Client: Which surface of the target does this binder cover? The target is an ArsR/SmtB family metalloregulator from Synechococcus elongatus, and the design is a 65-residue minibinder.

Target: MDIPREECEESLKIPQVAVPMDSAAIAQLASTFKLLSEPSRLRVLCALQSGPRTVSDVVTATGIRQANASKQLKRLEQAGLLRRQSRQGYVYYEICNSAIFEWCAAIQHQAYACPIPVMGCSR

Starting binder: SPMEEAIAGLSEGLSGYKAFLAELAEDLENPKDSEEFKEAIRIILRELRALLKVGEKILEDYANQ

Modelled complex:
Amino acid sequence: MDIPREECEESLKIPQVAVPMDSAAIAQLASTFKLLSEPSRLRVLCALQSGPRTVSDVVTATGIRQANASKQLKRLEQAGLLRRQSRQGYVYYEICNSAIFEWCAAIQHQAYACPIPVMGCSR
Amino acid sequence: SPMEEAIAGLSEGLSGYKAFLAELAEDLENPKDSEEFKEAIRIILRELRALLKVGEKILEDYANQ
């Protein structure tokens, strides 16, 4: 079930029942595909792979104008892919992907031998 | 029905996502990007393609119910 480990074999538990996808889970996945279909937003995600960043750091890393970077960070946070932290007067964003992580893990238990890597955060 | 609406939304989202991925590398990479950032882009592209396969599997499974 867990993905970021050399523990692929440790998490190999295939549910015997077919996992029904309810309409809410499918709608959430549809939203995720639409969210990920935007180049500026993906560049922002790439910038955060190295760790938490402020909006200014994201602008510097990606070359995206600040207004666009702010918009993309907010959308990714609202979708549950990022979390926002305030520290000493600065706002940092970092990757947090509990929704996609849970969905991918459920499907991989049903369909695949090894987990698909996800961009998640430690909680 | 909520399920039919959700599946239609997934099919539409997946179709756009697949078209987007087909053109993505040129739209994401910038000549001024560091090599480390370009590698980060390549990694994310692999994850996006893997996610496409999962979405396609879900649509196949629904169609075969």

Consultant: Its two helices lie across a mostly helical surface, where nonpolar side chains are bordered by polar and charged ones. Every structure and binding effect described here is computed, not measured.

Client: Taking the best design so far as the baseline, does the binder variant Ala6→Lys/Leu10→Tyr show enhanced affinity?

Consultant: No, predicted affinity is greatly diminished. In the baseline, Ala6 rests on target Ser23 and Ile26, and Leu10 on target Ile26, Leu29, Ala30 and Phe33. The variant cannot be placed reliably. Larger, more polar side chains may suit this patch poorly, but neither mutation can be blamed alone.

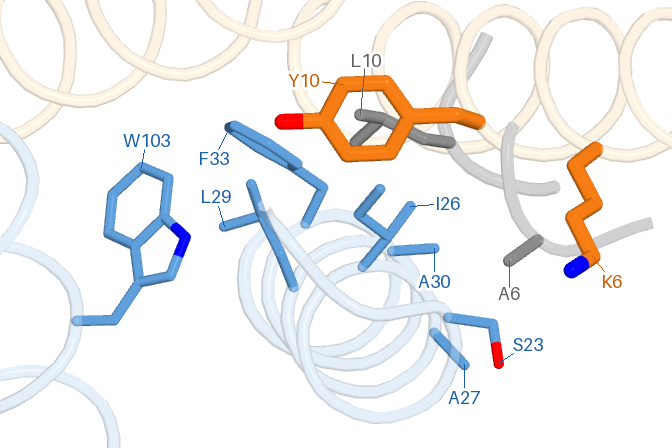
Ala6→Lys/Leu10→Tyr laid onto the baseline pose, with old side chains gray, new ones orange, and target residues including Ile26 and Phe33 blue. Here and below, any dashes link polar atoms that lie close in one sampled model; the discussion ignores those that don't recur across predictions.

Client: How does Phe37→Val compare with the baseline in affinity?

Consultant: It falls short in the prediction. Phe37, on the binder's second helix, covers target Arg43, Cys46 and Ala47. With valine no dependable binding arrangement emerges, perhaps because it is too short to span that surface.

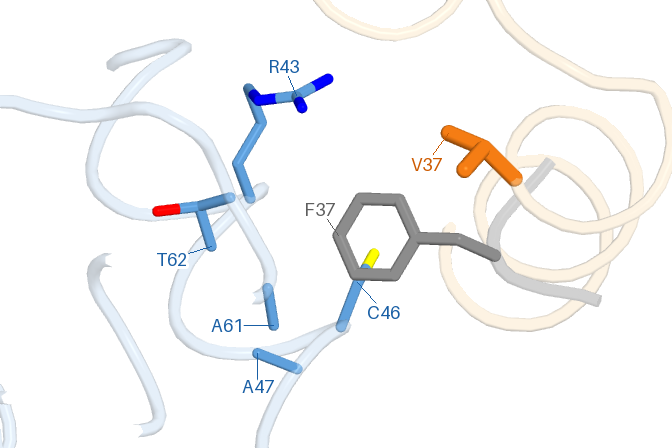
Phe37→Val laid onto the baseline pose, beside target Arg43, Cys46 and Ala47.

Client: Is Gly9→Glu/Leu52→Ala a weaker or stronger partner for the target?

Consultant: Much stronger, as modelled, and it becomes the baseline. Position 9 only grazes the target near Ala30, before and after, as does position 52 at target Phe33. Elsewhere, binder Ala6 gains contact with target Ala27, and binder Ile58 with target Ile26. Replacing flexible glycine may steady the first helix, though the mutations' effects cannot be separated.

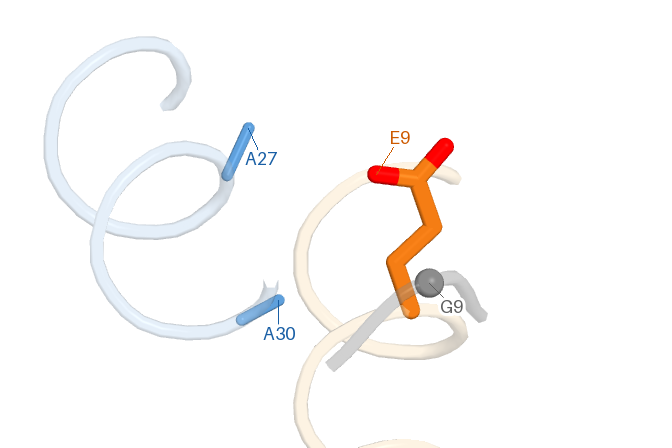
Gly9→Glu beside target Ala27 and Ala30.

Client: Is binding worse or better with Asp61→Trp?

Consultant: Better, by prediction, so it is carried forward. Asp61, near the end of the second helix, has no lasting target contact, whereas tryptophan lies against target Met21. Binder Tyr17, Leu24 and Asp27 also engage target Ser37, Cys46 and Arg43 respectively, while binder Phe20 and Leu28 lose some packing. The gain could reflect the aspartate's removal as much as the ring's arrival.

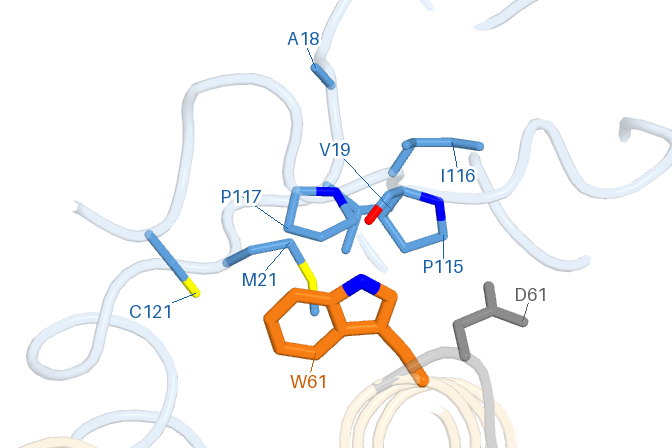
Asp61→Trp with target residues including Ala18, Val19 and Met21.

Client: Does Glu47→Phe/Leu51→Trp show enhanced affinity over the baseline?

Consultant: No, computed affinity is sharply diminished. Position 47 trades target Phe101 for Ile100. Leu51 sits among target Leu29, Phe33, Ile100 and Cys104, but tryptophan keeps only Leu29 and Phe33, and the binder shifts. The ring may fit that pocket badly, although the mutation at 47 could contribute.

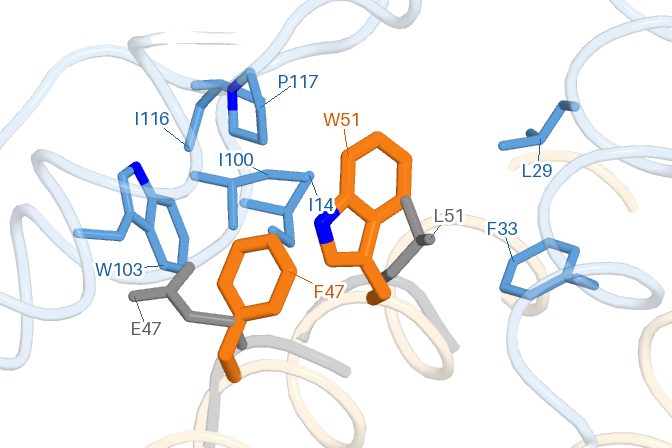
Glu47→Phe/Leu51→Trp near target Leu29, Phe33 and Ile100, with the old binder laid onto the new pose.

Client: How does Leu51→Ile compare with the baseline?

Consultant: It falls far short in predicted affinity. Of leucine's partners, isoleucine retains only target Phe33. The binder moves, and its Asp27 and Asp33 lose their salt bridges to target Arg43. Since the two side chains are equal in size and both nonpolar, shape probably matters here.

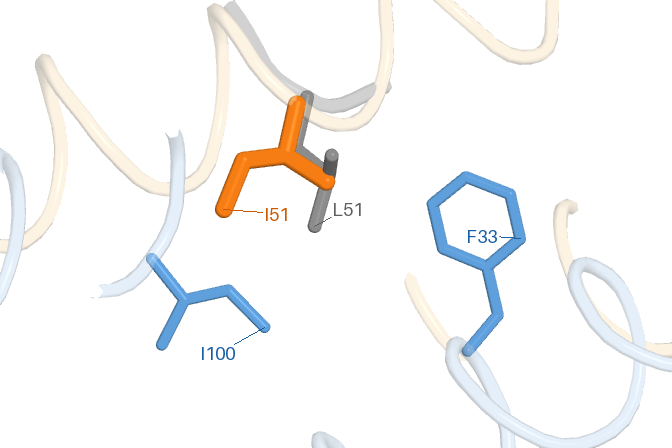
Leu51→Ile near target Phe33 and Ile100, with the old binder laid onto the new pose.

Client: Is Met3→Leu/Phe37→Trp a weaker or stronger partner?

Consultant: Much weaker, it appears from the model. Met3 touches target Asp22, Ser23 and Ile26, while leucine reaches only Ser23. Tryptophan at 37 keeps target Arg43 and Cys46 but gives up Ala47, Ala61 and Thr62, so the bigger ring covers less. Either loss could account for the drop.

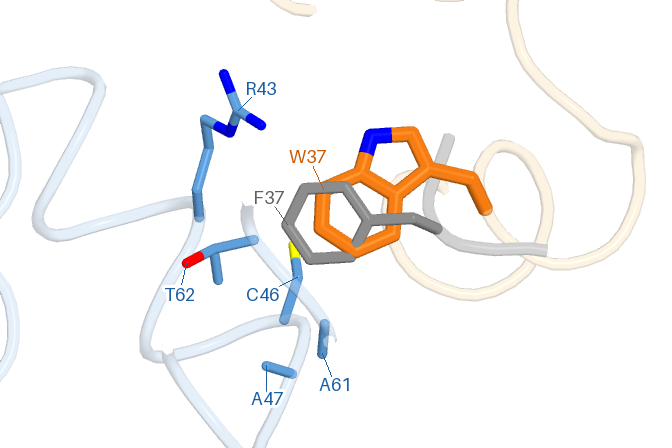
Phe37→Trp with target Arg43, Cys46, Ala47, Ala61 and Thr62.

Client: Is binding worse or better with Met3→Arg?

Consultant: Far worse, as predicted by the model. Methionine's packing on target Asp22, Ser23 and Ile26 gives way to a backbone hydrogen bond with Ser23, and binder Leu24 comes off target Leu42 and Cys46. A charged side chain seems a poor substitute for that flexible nonpolar one.

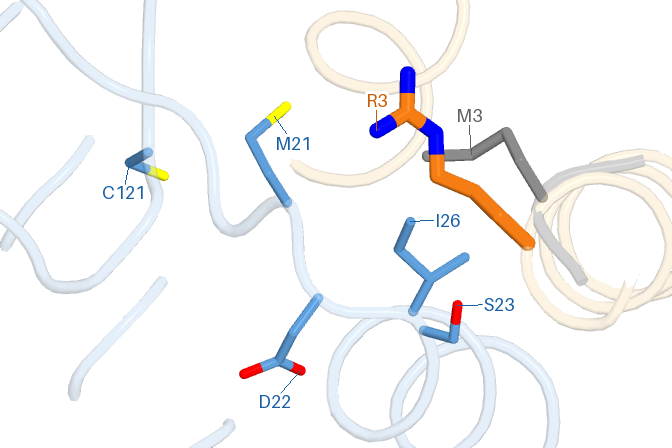
Met3→Arg with target residues including Asp22, Ser23 and Ile26.

Client: Does Ile7→Met/Ile41→Thr enhance affinity?

Consultant: No, expected affinity is diminished. Position 7 still meets target Ile26, and position 41 target Cys46, but binder Asp27, Leu51 and Trp61 lose target Arg43, Cys104 and Met21 respectively. The local contacts do not explain the result or show which mutation is responsible.

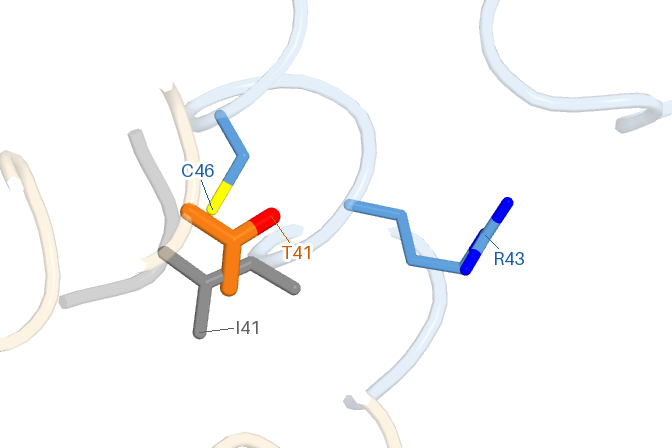
Ile41→Thr beside target Arg43 and Cys46.

Client: How does Leu48→Ile measure up to the baseline?

Consultant: It falls far short in the prediction. Leu48 only brushes target Leu36, Leu42 and Leu45. Isoleucine presses on Leu36, but the binder shifts, losing the hydrogen bond from its Tyr17 and the packing of its Leu24. Branching next to the backbone may be awkward at this point in the helix.

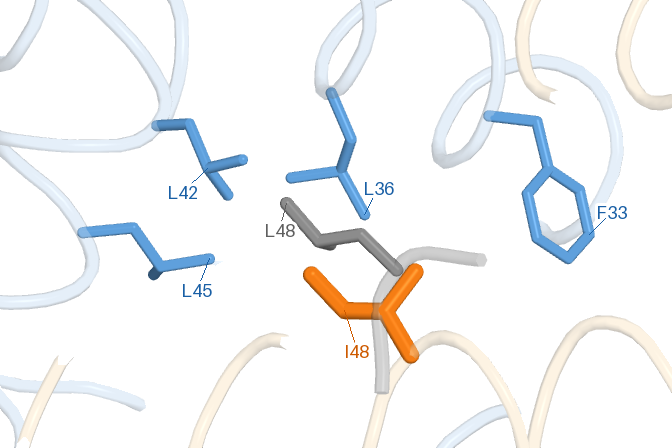
Leu48→Ile among target Phe33, Leu36, Leu42 and Leu45.

Client: Is Leu14→Tyr a weaker or stronger partner?

Consultant: Much weaker, as computed. Leu14, on the first helix, leans on target Phe33, while tyrosine finds no stable partner. The binder is displaced, again at a cost to its Tyr17 and Leu24 contacts, which suggests there is little room for a long ring with a polar tip.

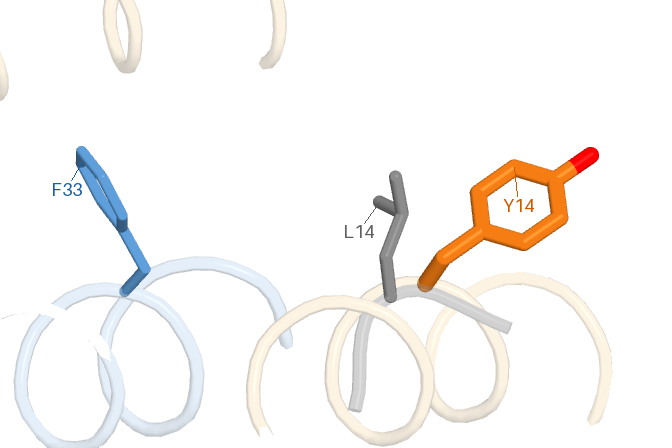
Leu14→Tyr beside target Phe33.

Client: Is binding worse or better with Ala40→Tyr?

Consultant: Predicted binding is far worse. Ala40 sits lightly against target Cys46 and Gln49. Tyrosine packs against Gln49, but binder Tyr17, Leu24 and Asp27 lose target Ser37, Cys46 and Arg43 respectively. The added bulk may disturb the neighbouring interface.

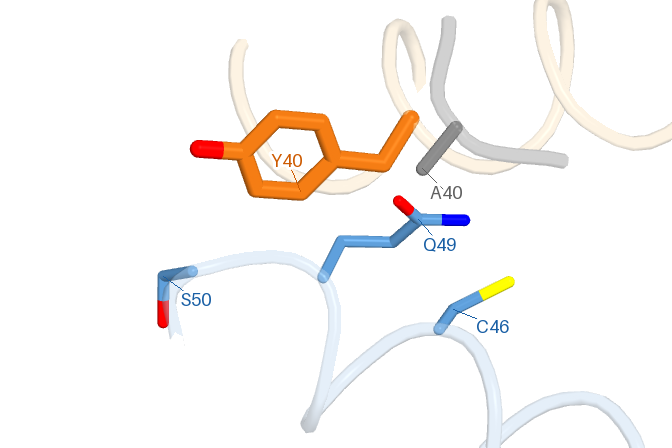
Ala40→Tyr with target Cys46, Gln49 and Ser50.

Client: Does Phe20→Ala show enhanced affinity over the baseline?

Consultant: Yes, predicted affinity is enhanced, and this variant becomes the baseline. Phe20 lies over target Ser37, Glu38 and Pro39. Alanine keeps Ser37 and Pro39, and binder Glu23 now reaches that proline too. This rather polar turn may accommodate a small side chain more easily than an aromatic ring.

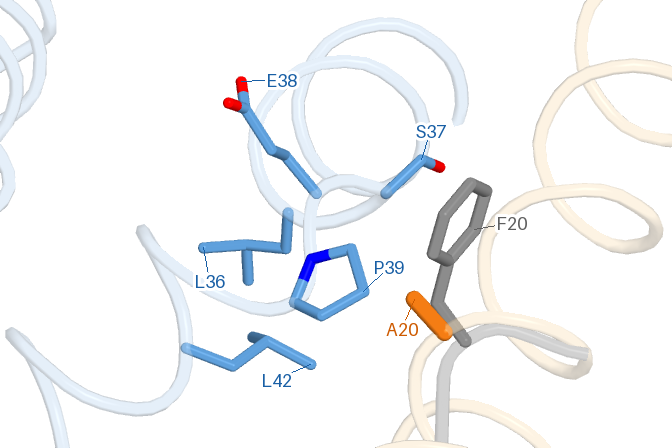
Phe20→Ala with target residues including Ser37, Glu38 and Pro39.

Client: How does Ala6→Ile/Tyr17→Leu compare with that baseline?

Consultant: It matches it closely in modelled affinity, so the baseline stands. Position 6 keeps target Ser23, Ile26 and Ala27. Position 17 keeps target Phe33 and Leu36, along with the backbone hydrogen bond to Ser37, so those contacts do not seem to require tyrosine.

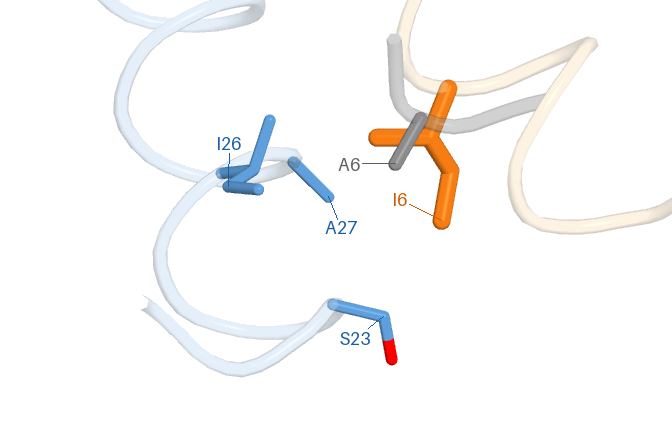
Ala6→Ile beside target Ser23, Ile26 and Ala27.

Client: Is Tyr17→Trp a weaker or stronger partner?

Consultant: Weaker, the prediction suggests. Tryptophan preserves tyrosine's contacts with target Phe33, Leu36 and Ser37, but nearby binder Ala20 loses target Pro39. The wider ring may nudge that stretch of helix away, though the contacts offer only this small clue.

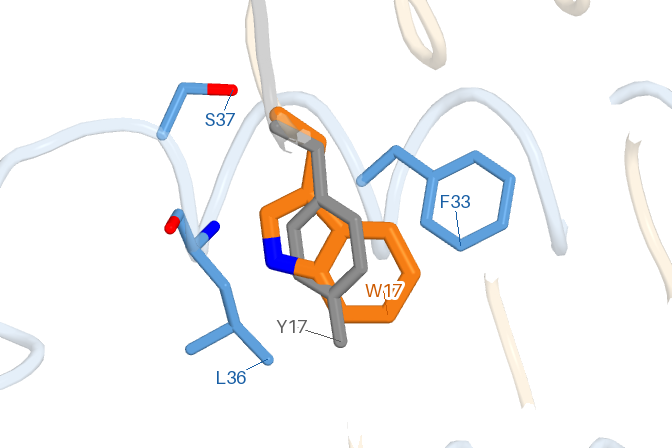
Tyr17→Trp with target Phe33, Leu36 and Ser37.

Client: Is binding worse or better with Leu10→Ala?

Consultant: Neither; predicted binding is about unchanged, and leucine stays. Leu10 spans target Ile26, Leu29, Ala30 and Phe33, whereas alanine meets only Ala30. Binder Met3 and Ile7 also lose target Ile26, but binder Tyr62 settles onto it and hydrogen-bonds to the backbone of target Met21, which may compensate.

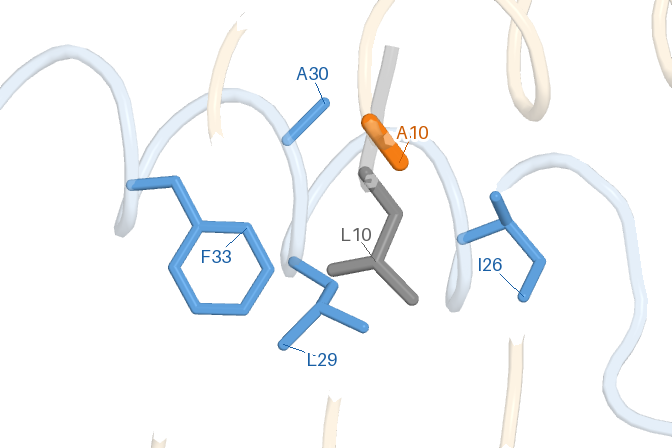
Leu10→Ala among target Ile26, Leu29, Ala30 and Phe33.

Client: Does Glu9→Val/Ala52→Ile enhance affinity?

Consultant: No, computed affinity is comparable, and neither mutation is kept. Valine rests on target Ala30, which glutamate only skims, and position 52 loses its faint contact with target Phe33. The earlier gain at these positions may therefore owe more to removing Gly9 or Leu52 than to their particular replacements.

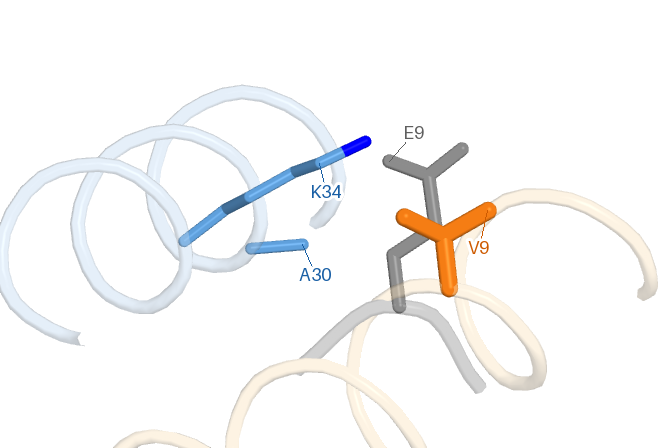
Glu9→Val beside target Ala30 and Lys34.

Client: How does Ala6→Phe compare with the baseline?

Consultant: It is a close match in predicted affinity and is not carried forward. Like alanine, phenylalanine contacts target Ser23, Ile26 and Ala27. Binder Trp61 gains target Ala18, while binder Ile58 loses target Ile26. Position 6 seems to have room for nonpolar bulk without profiting from it.

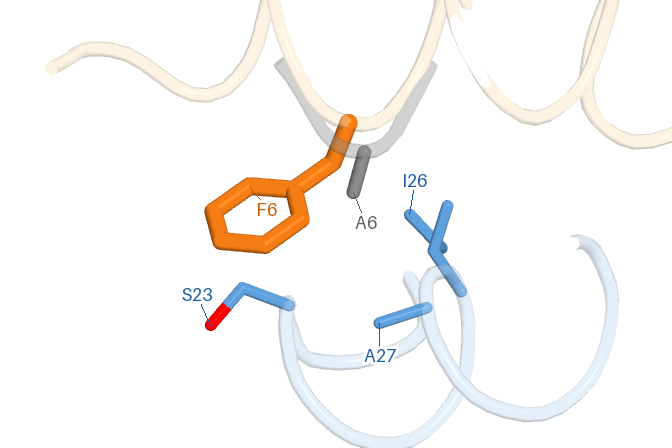
Ala6→Phe beside target Ser23, Ile26 and Ala27.

Client: Is Trp61→Ala a weaker or stronger partner?

Consultant: Apparently neither, in the model, so tryptophan remains. Alanine gives up the packing on target Met21 and forms nothing lasting in its place. That contact looks dispensable, which suggests that Asp61→Trp helps mainly by removing aspartate, a charged residue that favors helices poorly.

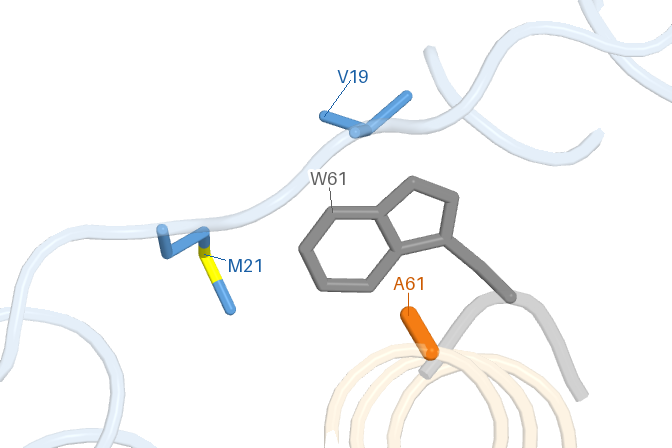
Trp61→Ala beside target Val19 and Met21.

Client: Which design is best overall?

Consultant: The one carrying Gly9→Glu/Phe20→Ala/Leu52→Ala/Asp61→Trp. It is predicted to bind far better than the start, and its interface is modelled with confidence.

Its sequence: SPMEEAIAELSEGLSGYKAALAELAEDLENPKDSEEFKEAIRIILRELRALAKVGEKILEWYANQ

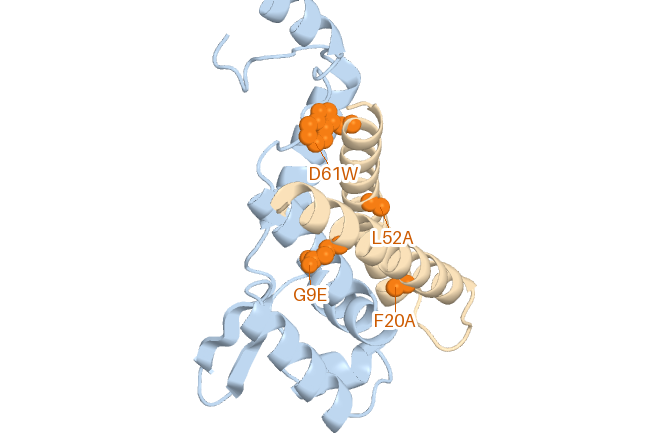
The whole final complex, with the target pale blue, the binder pale orange, and side chains that differ from the start as orange spheres.

Client: What does this target want from a binder?

Consultant: The predictions favor well-fitted nonpolar side chains along target Ile26, Phe33, Leu42 and Cys46. On the binder, that means methionine at 3, leucines at 14 and 51 around target Phe33, leucine at 48 by target Leu42, and phenylalanine at 37 over target Cys46. Binder Leu24 adds packing, and binder Asp27 and Asp33 pair with target Arg43, although no variant tests these directly.

They also favor alanine over an aromatic ring at binder positions 20 and 40, something other than aspartate at 61, and possibly something other than glycine at 9. Position 17 accepts tyrosine or, alongside Ile6, leucine. Position 6 tolerates larger nonpolar residues, and position 10 tolerates alanine.

They disfavor isoleucine at binder positions 48 and 51, arginine at 3, tyrosine at 14, tryptophan at 17 and valine at 37. Across this surface, a side chain's shape appears to count for more in predicted binding than added bulk.